Researcher: What surface of bacterial ferredoxin III does this nanobody cover?

Modeller: A patch of helix, strand and loop, where hydrophobic side chains lie among charged ones. All structures and changes in binding here are computed, not measured.

Researcher: The target is: MAEFVTGTTRGGAAWTPKFVESIDQKMCIGCGRCFKVCGRDVLELIGITEDGDIVDAFDDEAEKKVMSVKNAGNCIGCESCGKVCSKNCITHLPQAA

The starting nanobody is: QVQLVESGGGSVQAGGSLRLSCAASGSDSRFSYMAWFRQAPGKGREGVAVIDDRGYSYDAVKGRFTISQDNAKNTLYLQMNSLKPEDTAMYYCAADRFDFDEEDYWDEEEYDYWGQGTQVTVSS

The predicted pose of the binder on its target:
């Protein structure tokens, strides 16, 4: 029995998707490359206040803009977001079958 | 959907001034960066001035061009003074929602939203 959710390439080879788990928002700079490559509405830009509260990215109280997971269920496990992240902020994990 | 529309281009003699405008419209027209780029005939597109959502501005045409914005009208401006024939180009408004790595705001590939451009022609 498969331990994790698996996919099959067009050529018939098995692979194990790794789905987005978390974004290290201390390292994230809000560059949006991950959002642009994904295109599946998985990620969003949010604002973080001086006190660490989550607000709209363009709220007057936002001190920092960072990426966040919005719709994890839309993720297909391609890891493209991790590959474009120059700050290596994004953790991916396989999903139990 | 965001639209950027430039205006204010035209022909002017060297030493003159022009003010370009870029009106942003559509849902979610909030940006981390807005910029002016230009492309002269036979050349690549180059950054002219950038402004961020905190009001800090950066220019490549020191002392002659000033970028500004009016948040109430959602409009970006470029004041161009002491124009020279080498300033002749198509001028483009660009914008992006995301913050860039240091100095990447000069890289045209980082901007998702673009206007169609306005022509500035400076005669000697």
């Amino acid at each position: 029995m498969a331990e994790f959710v698996t996919g099959t390439t067009r050529g018939g080879a098995a692979w194990t998707p790794k789905f987005v788990e978390s974004i290290d928002q201390k390292m994230c700079i809000g560059c949006g490359r991950c959002f642009k490559v994904c295109g599946r509405d998985v990620l969003e830009l949010i604002g973080i206040t001086e006190d660490g509260d989550i607000v709209d990215a363009f709220d007057d109280e936002a001190e920092k803009k960072v990426m966040s997971v919005k719709n994890a269920g839309n993720c297909i496990g391609c890891e493209s977001c991790g590959k474009v992240c120059s700050k290596n902020c994004i953790t991916h994990l396989p999903q139990a079958a | 959907q965001v639209q950027l529309v430039e205006s204010g281009g035209g022909s002017v003699q060297a030493g003159g001034s022009l003010r370009l405008s870029c009106a942003a419209s559509g849902s979610d027209s909030r940006f981390s960066y807005m910029a002016w780029f230009r492309q002269a005939p036979g050349k690549g597109r180059e950054g002219v001035a950038v402004i961020d959502d905190r009001g800090y501005s950066y220019d490549a045409v020191k002392g002659r061009f000033t970028i500004s914005q009016d948040n109430a009208k959602n409009t970006l401006y470029l004041q161009m003074n002491s124009l020279k024939p080498e300033d002749t180009a198509m001028y483009y408004c660009a914008a992006d929602r995301f913050d860039f790595d240091e100095e990447d705001y000069w890289d045209e590939e980082e901007y998702d939203y673009w206007g169609q451009g306005t022509q500035v022609t400076v005669s000697s």

Numbering runs sequentially along each chain. In the binder's CDR3, R97 rests against target F58, while D99 has a backbone hydrogen bond to target G30 and a salt bridge to K65. Is R97Q/D99Y predicted to be enhancing, neutral or detrimental?

Modeller: Detrimental. Q97 only grazes target L45 and F58, and Y99 keeps the backbone bond without the salt bridge. Either substitution could be responsible.

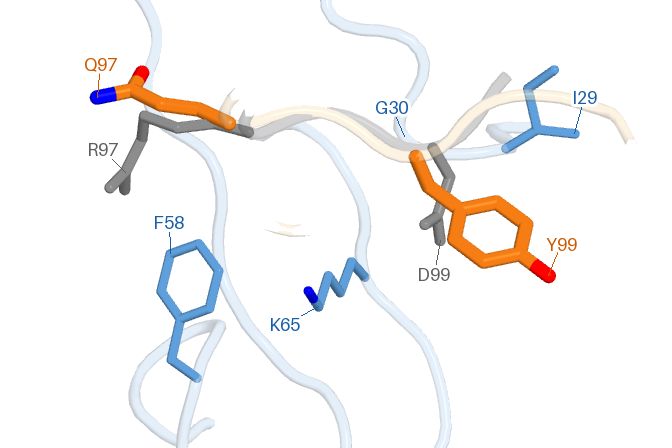
R97Q/D99Y near target I29, G30, F58 and K65, with old side chains gray, new ones orange and target residues blue. Each close-up shows one of several predicted models, with close polar atoms joined by dashes; the text counts only contacts that most of the models share.

Researcher: Binder R54, in CDR2, has no lasting contact, while F98, in CDR3, nestles among target C31, G32, F35, K36, L45 and M67. True or false: R54D/F98H strengthens predicted binding.

Modeller: False; it gets far weaker, with no reliable placement on the target. Polar histidine may suit that largely hydrophobic pocket poorly, but the charge reversal at 54 could also matter.

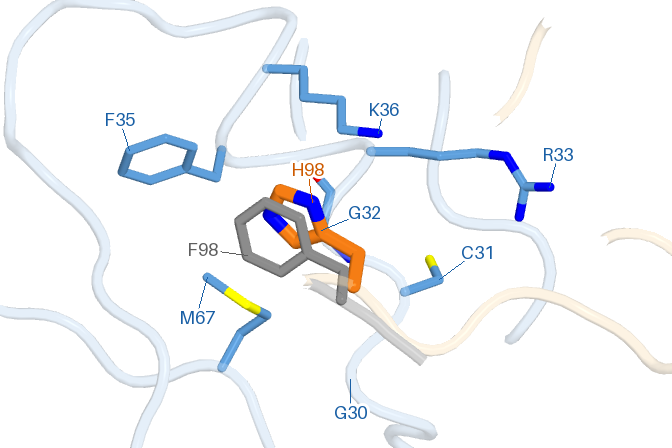
F98H, laid onto the earlier design's pose, near target C31, F35, K36 and M67.

Researcher: R97F replaces the arginine lying against target F58. Gain, loss or neutral?

Modeller: Neutral, as modelled. F97 touches both target L45 and F58, and binder D53 now meets F58 too, yet the added packing brings no clear benefit.

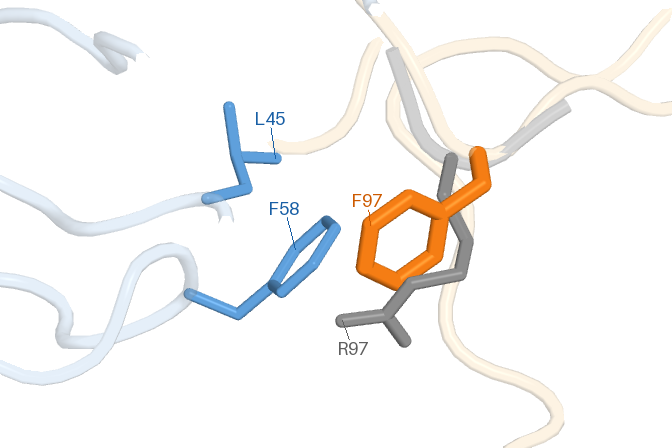
R97F beside target L45 and F58.

Researcher: R54K/R97F pairs that substitution with a lysine replacing the unengaged R54. Is this variant a poorer binder than the current lead?

Modeller: No, it is predicted to be better, and becomes the lead. K54 hydrogen-bonds to the backbone of target A62, and F97 again covers L45 and F58. Since R97F alone is neutral, the lysine probably makes the difference, by itself or together with F97.

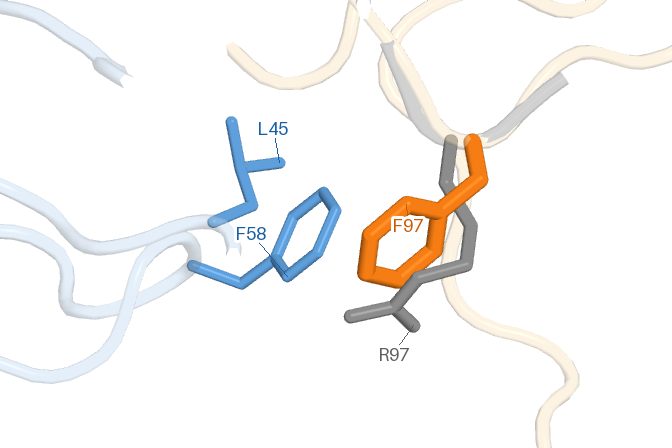
R97F with target L45 and F58.

Researcher: In CDR1, R30 forms a salt bridge with target D56 and leans on F58; in CDR3, D112 pairs with target K36. Does R30K/D112S leave affinity intact?

Modeller: No, predicted affinity drops sharply, and the binder's position becomes uncertain. Serine cannot form the salt bridge, and lysine lacks arginine's flat guanidinium group; both may contribute.

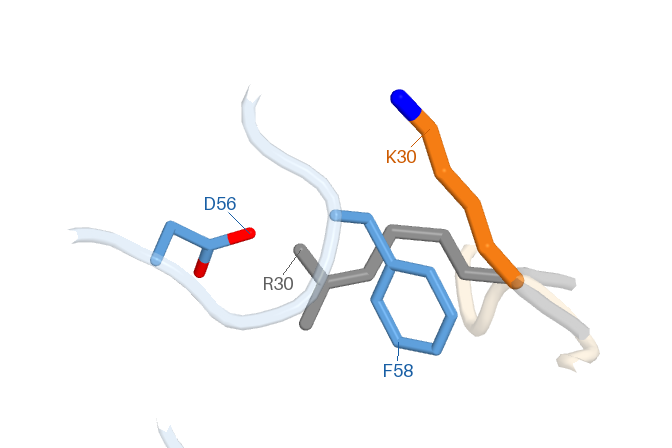
R30K near target D56 and F58.

Researcher: CDR3's D101 brushes target I29 and K87, and E110 forms a salt bridge with target R33. How would you classify D101Y/E110Y?

Modeller: Strongly detrimental in the prediction, with no dependable binding geometry. Replacing two acids near basic target residues plausibly costs electrostatic attraction, though their shares cannot be separated.

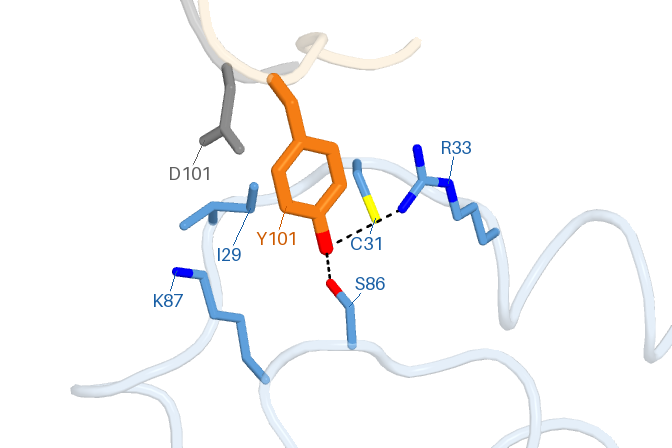
D101Y near target I29, R33 and K87.

Researcher: CDR1's S32 lightly contacts target F58 and K65; CDR2's D53 touches F58 and pairs with K65. True or false: S32H/D53F strengthens binding.

Modeller: False; predicted binding is much weaker, and no convincing complex emerges. Two rings may crowd this spot, and phenylalanine cannot balance the charge of K65.

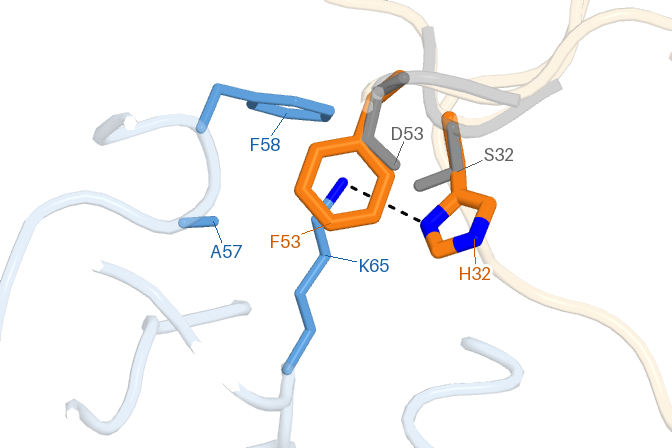
S32H/D53F near target A57, F58 and K65.

Researcher: S32K/D99N changes that same serine, plus the aspartate bonded to target G30 and K65. Which label fits?

Modeller: A large predicted loss, without a trustworthy pose. The new lysine could be repelled by target K65, just as D99's compensating charge disappears.

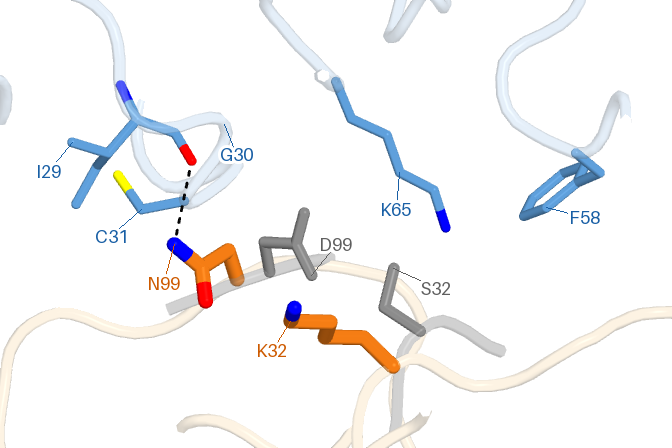
S32K/D99N near target I29, G30, F58 and K65.

Researcher: R30M replaces the arginine contacting target D56 and F58. Is this a poorer binder than the current lead?

Modeller: Yes, it is predicted to be poorer. Methionine still lies against F58 but loses the D56 salt bridge, suggesting that packing alone is insufficient here.

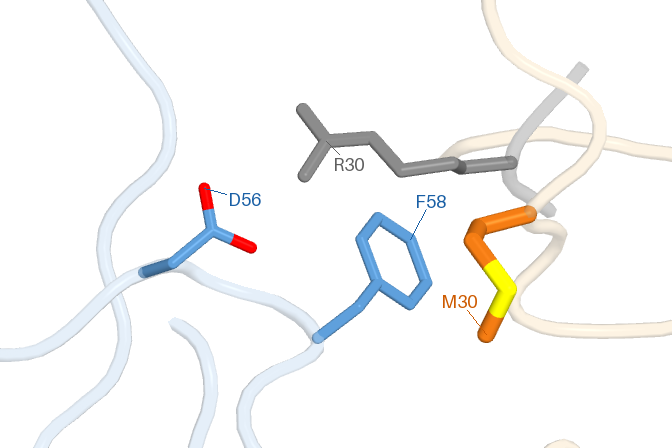
R30M beside target D56 and F58.

Researcher: D99N alone changes the partner of target G30 and K65. Does affinity stay as it is?

Modeller: No, predicted affinity actually increases, and this becomes the lead. N99 gives up the salt bridge but keeps the G30 bond, fits against G30 and hydrogen-bonds to the backbone of target I29. Unlike aspartate, its side chain can donate hydrogen bonds, which probably suits this loop. Binder K54 also reaches the backbone of target D60, and D101 settles against I29. This points to S32K as the problem in S32K/D99N.

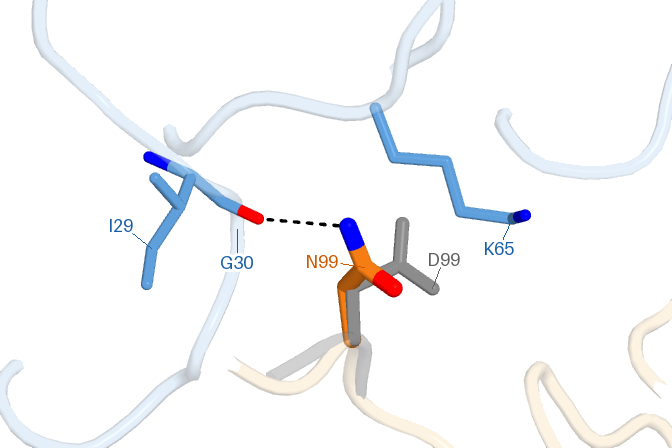
D99N near target I29, G30 and K65.

Researcher: D53Y replaces the aspartate that touches target F58 and pairs with K65. Enhancing, neutral or detrimental?

Modeller: Severely detrimental, as computed. Tyrosine contacts both, and binder S32 gains a hydrogen bond to K65, but the salt bridge goes, as does K54's bond to target D60. With D99 now replaced, D53's charge is probably hard to spare.

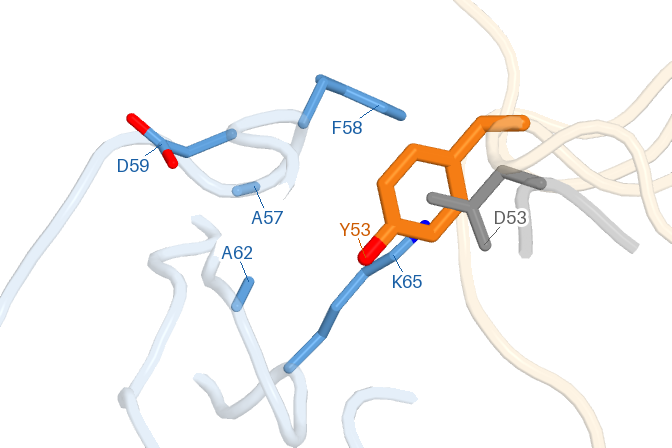
D53Y near target F58, D59, A62 and K65.

Researcher: True or false: R30I, at the arginine engaging target D56 and F58, strengthens binding.

Modeller: False; predicted binding is far weaker, with no clear docking position. Isoleucine lacks the charge, and its short, branched shape may fit F58 less well than methionine's.

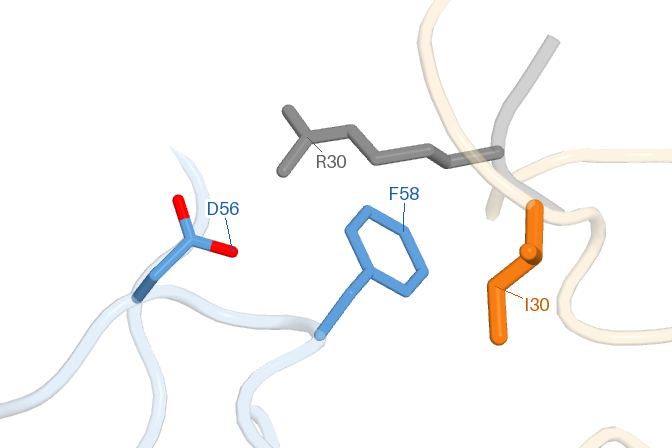
R30I near target D56 and F58.

Researcher: In the current lead's CDR3, D96 only skims target K36 and D104 has no persistent contact. Is D96E/D104E a gain, a loss or neutral?

Modeller: A predicted gain, and it is carried forward. E96 forms a salt bridge with target K36 and E104 with R33, restoring pairings the aspartates make in the starting design. The extra methylene likely improves reach, although neither substitution can be credited alone.

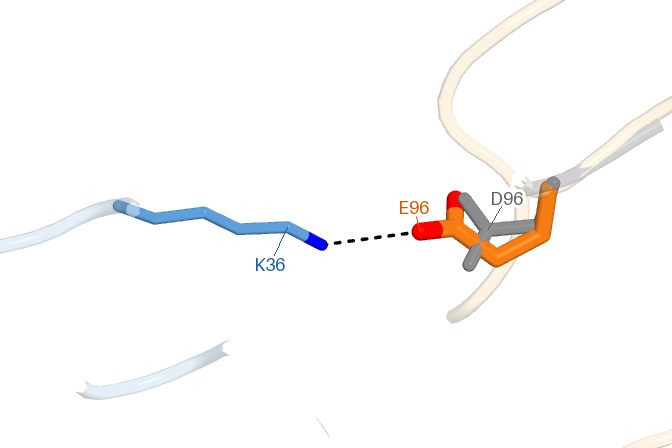
D96E beside target K36.

Researcher: S29A changes a CDR1 serine with no stable target contact. Is the variant a poorer binder?

Modeller: No, an equivalent one by prediction, so the lead stands. Alanine makes no lasting contact either.

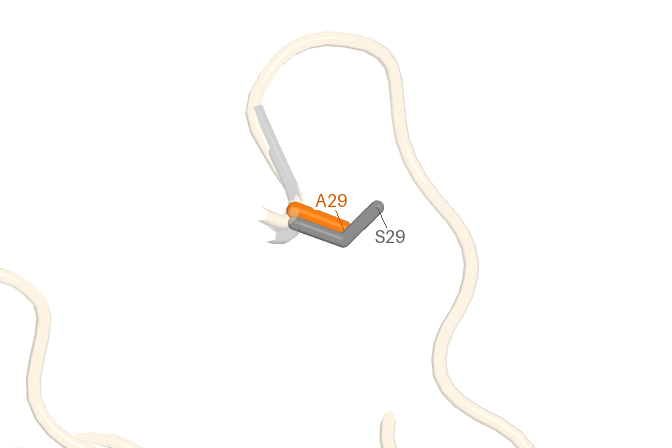
S29A, with no target residue close enough to draw.

Researcher: R30M/F98Y changes the partner of target D56 and F58, and the ring in the pocket by F35, L45 and M67. Does affinity remain intact?

Modeller: No, it is expected to fall steeply. M30 retains only F58, Y98 keeps the same neighbours, and binder K54 loses its bond to target D60. R30M already hurts an earlier lead; a hydroxyl in that hydrophobic pocket may add to the cost.

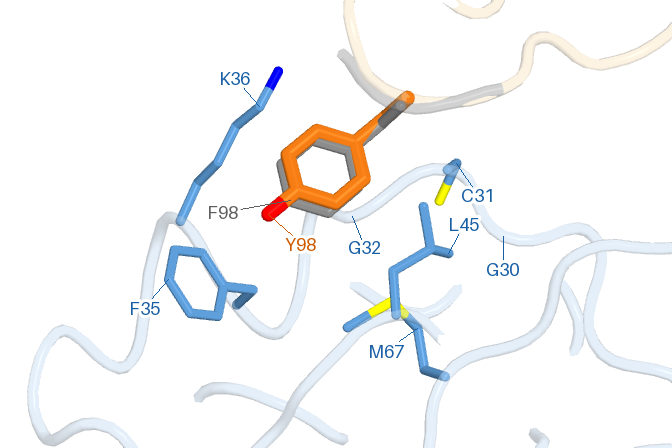
F98Y among target C31, F35, K36, L45 and M67.

Researcher: F98W/F100W changes that pocket residue and CDR3's F100, which just brushes target I29. How does it classify?

Modeller: Detrimental, in the model. W98 keeps the pocket contacts, while W100 has no firm partner. Binder K54, E96 and N99 lose their bond to D60, bridge to K36 and packing against G30, respectively, so the added bulk may shift the binder.

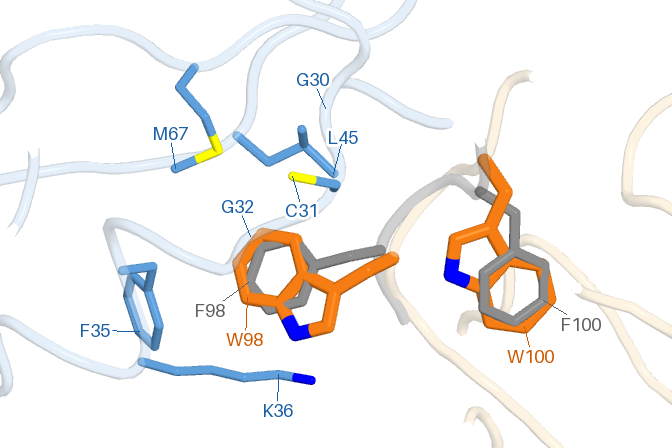
F98W/F100W near target G30, F35, K36, L45 and M67.

Researcher: S29 is unengaged, while D101 now rests against target I29 and pairs with K87. True or false: S29A/D101E strengthens binding.

Modeller: False; predicted binding is essentially unchanged, and neither substitution is kept. A29 stays unengaged and E101 preserves both contacts, so either acid seems to serve.

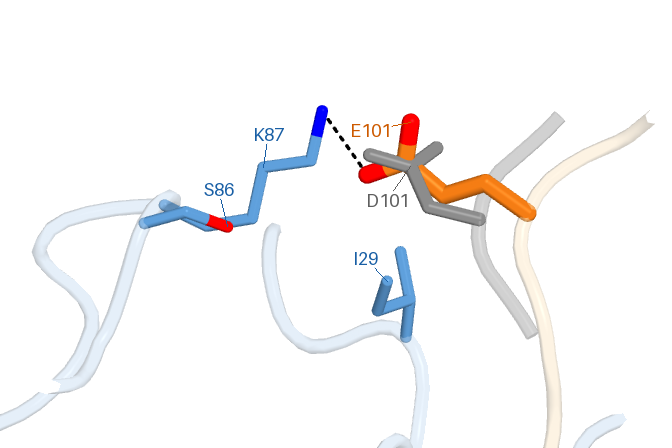
D101E near target I29, S86 and K87.

Researcher: Which design is best overall?

Modeller: The one carrying R54K/D96E/R97F/D99N/D104E. It has a confidently modelled interface and is predicted to bind far better than the start.

Its sequence is: QVQLVESGGGSVQAGGSLRLSCAASGSDSRFSYMAWFRQAPGKGREGVAVIDDKGYSYDAVKGRFTISQDNAKNTLYLQMNSLKPEDTAMYYCAAEFFNFDEEEYWDEEEYDYWGQGTQVTVSS

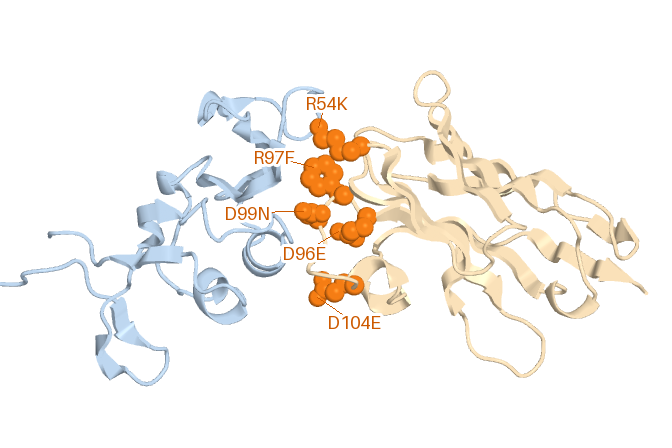
The final complex, with the target pale blue, the binder pale orange and side chains that differ from the start as orange spheres.

Researcher: What does this target want from a binder?

Modeller: The predictions favor phenylalanine at binder position 98, in the pocket by target F35, L45 and M67, surrounded by matched charges: binder R30 to D56, D53 to K65, E96 and D112 to K36, E104 to R33, and either acid at 101 to K87. They also favor hydrogen-bond donors facing the target's loop backbones, K54 to D60 and A62, and N99 to I29. F97 covers target L45 and F58, though it brings no gain alone.

They argue against trading the charges at 30 and 53 for hydrophobic packing, and against lysine at 32, near target K65. Histidine at 32 and other rings at 98 also look unfavorable, but that evidence comes only from paired substitutions.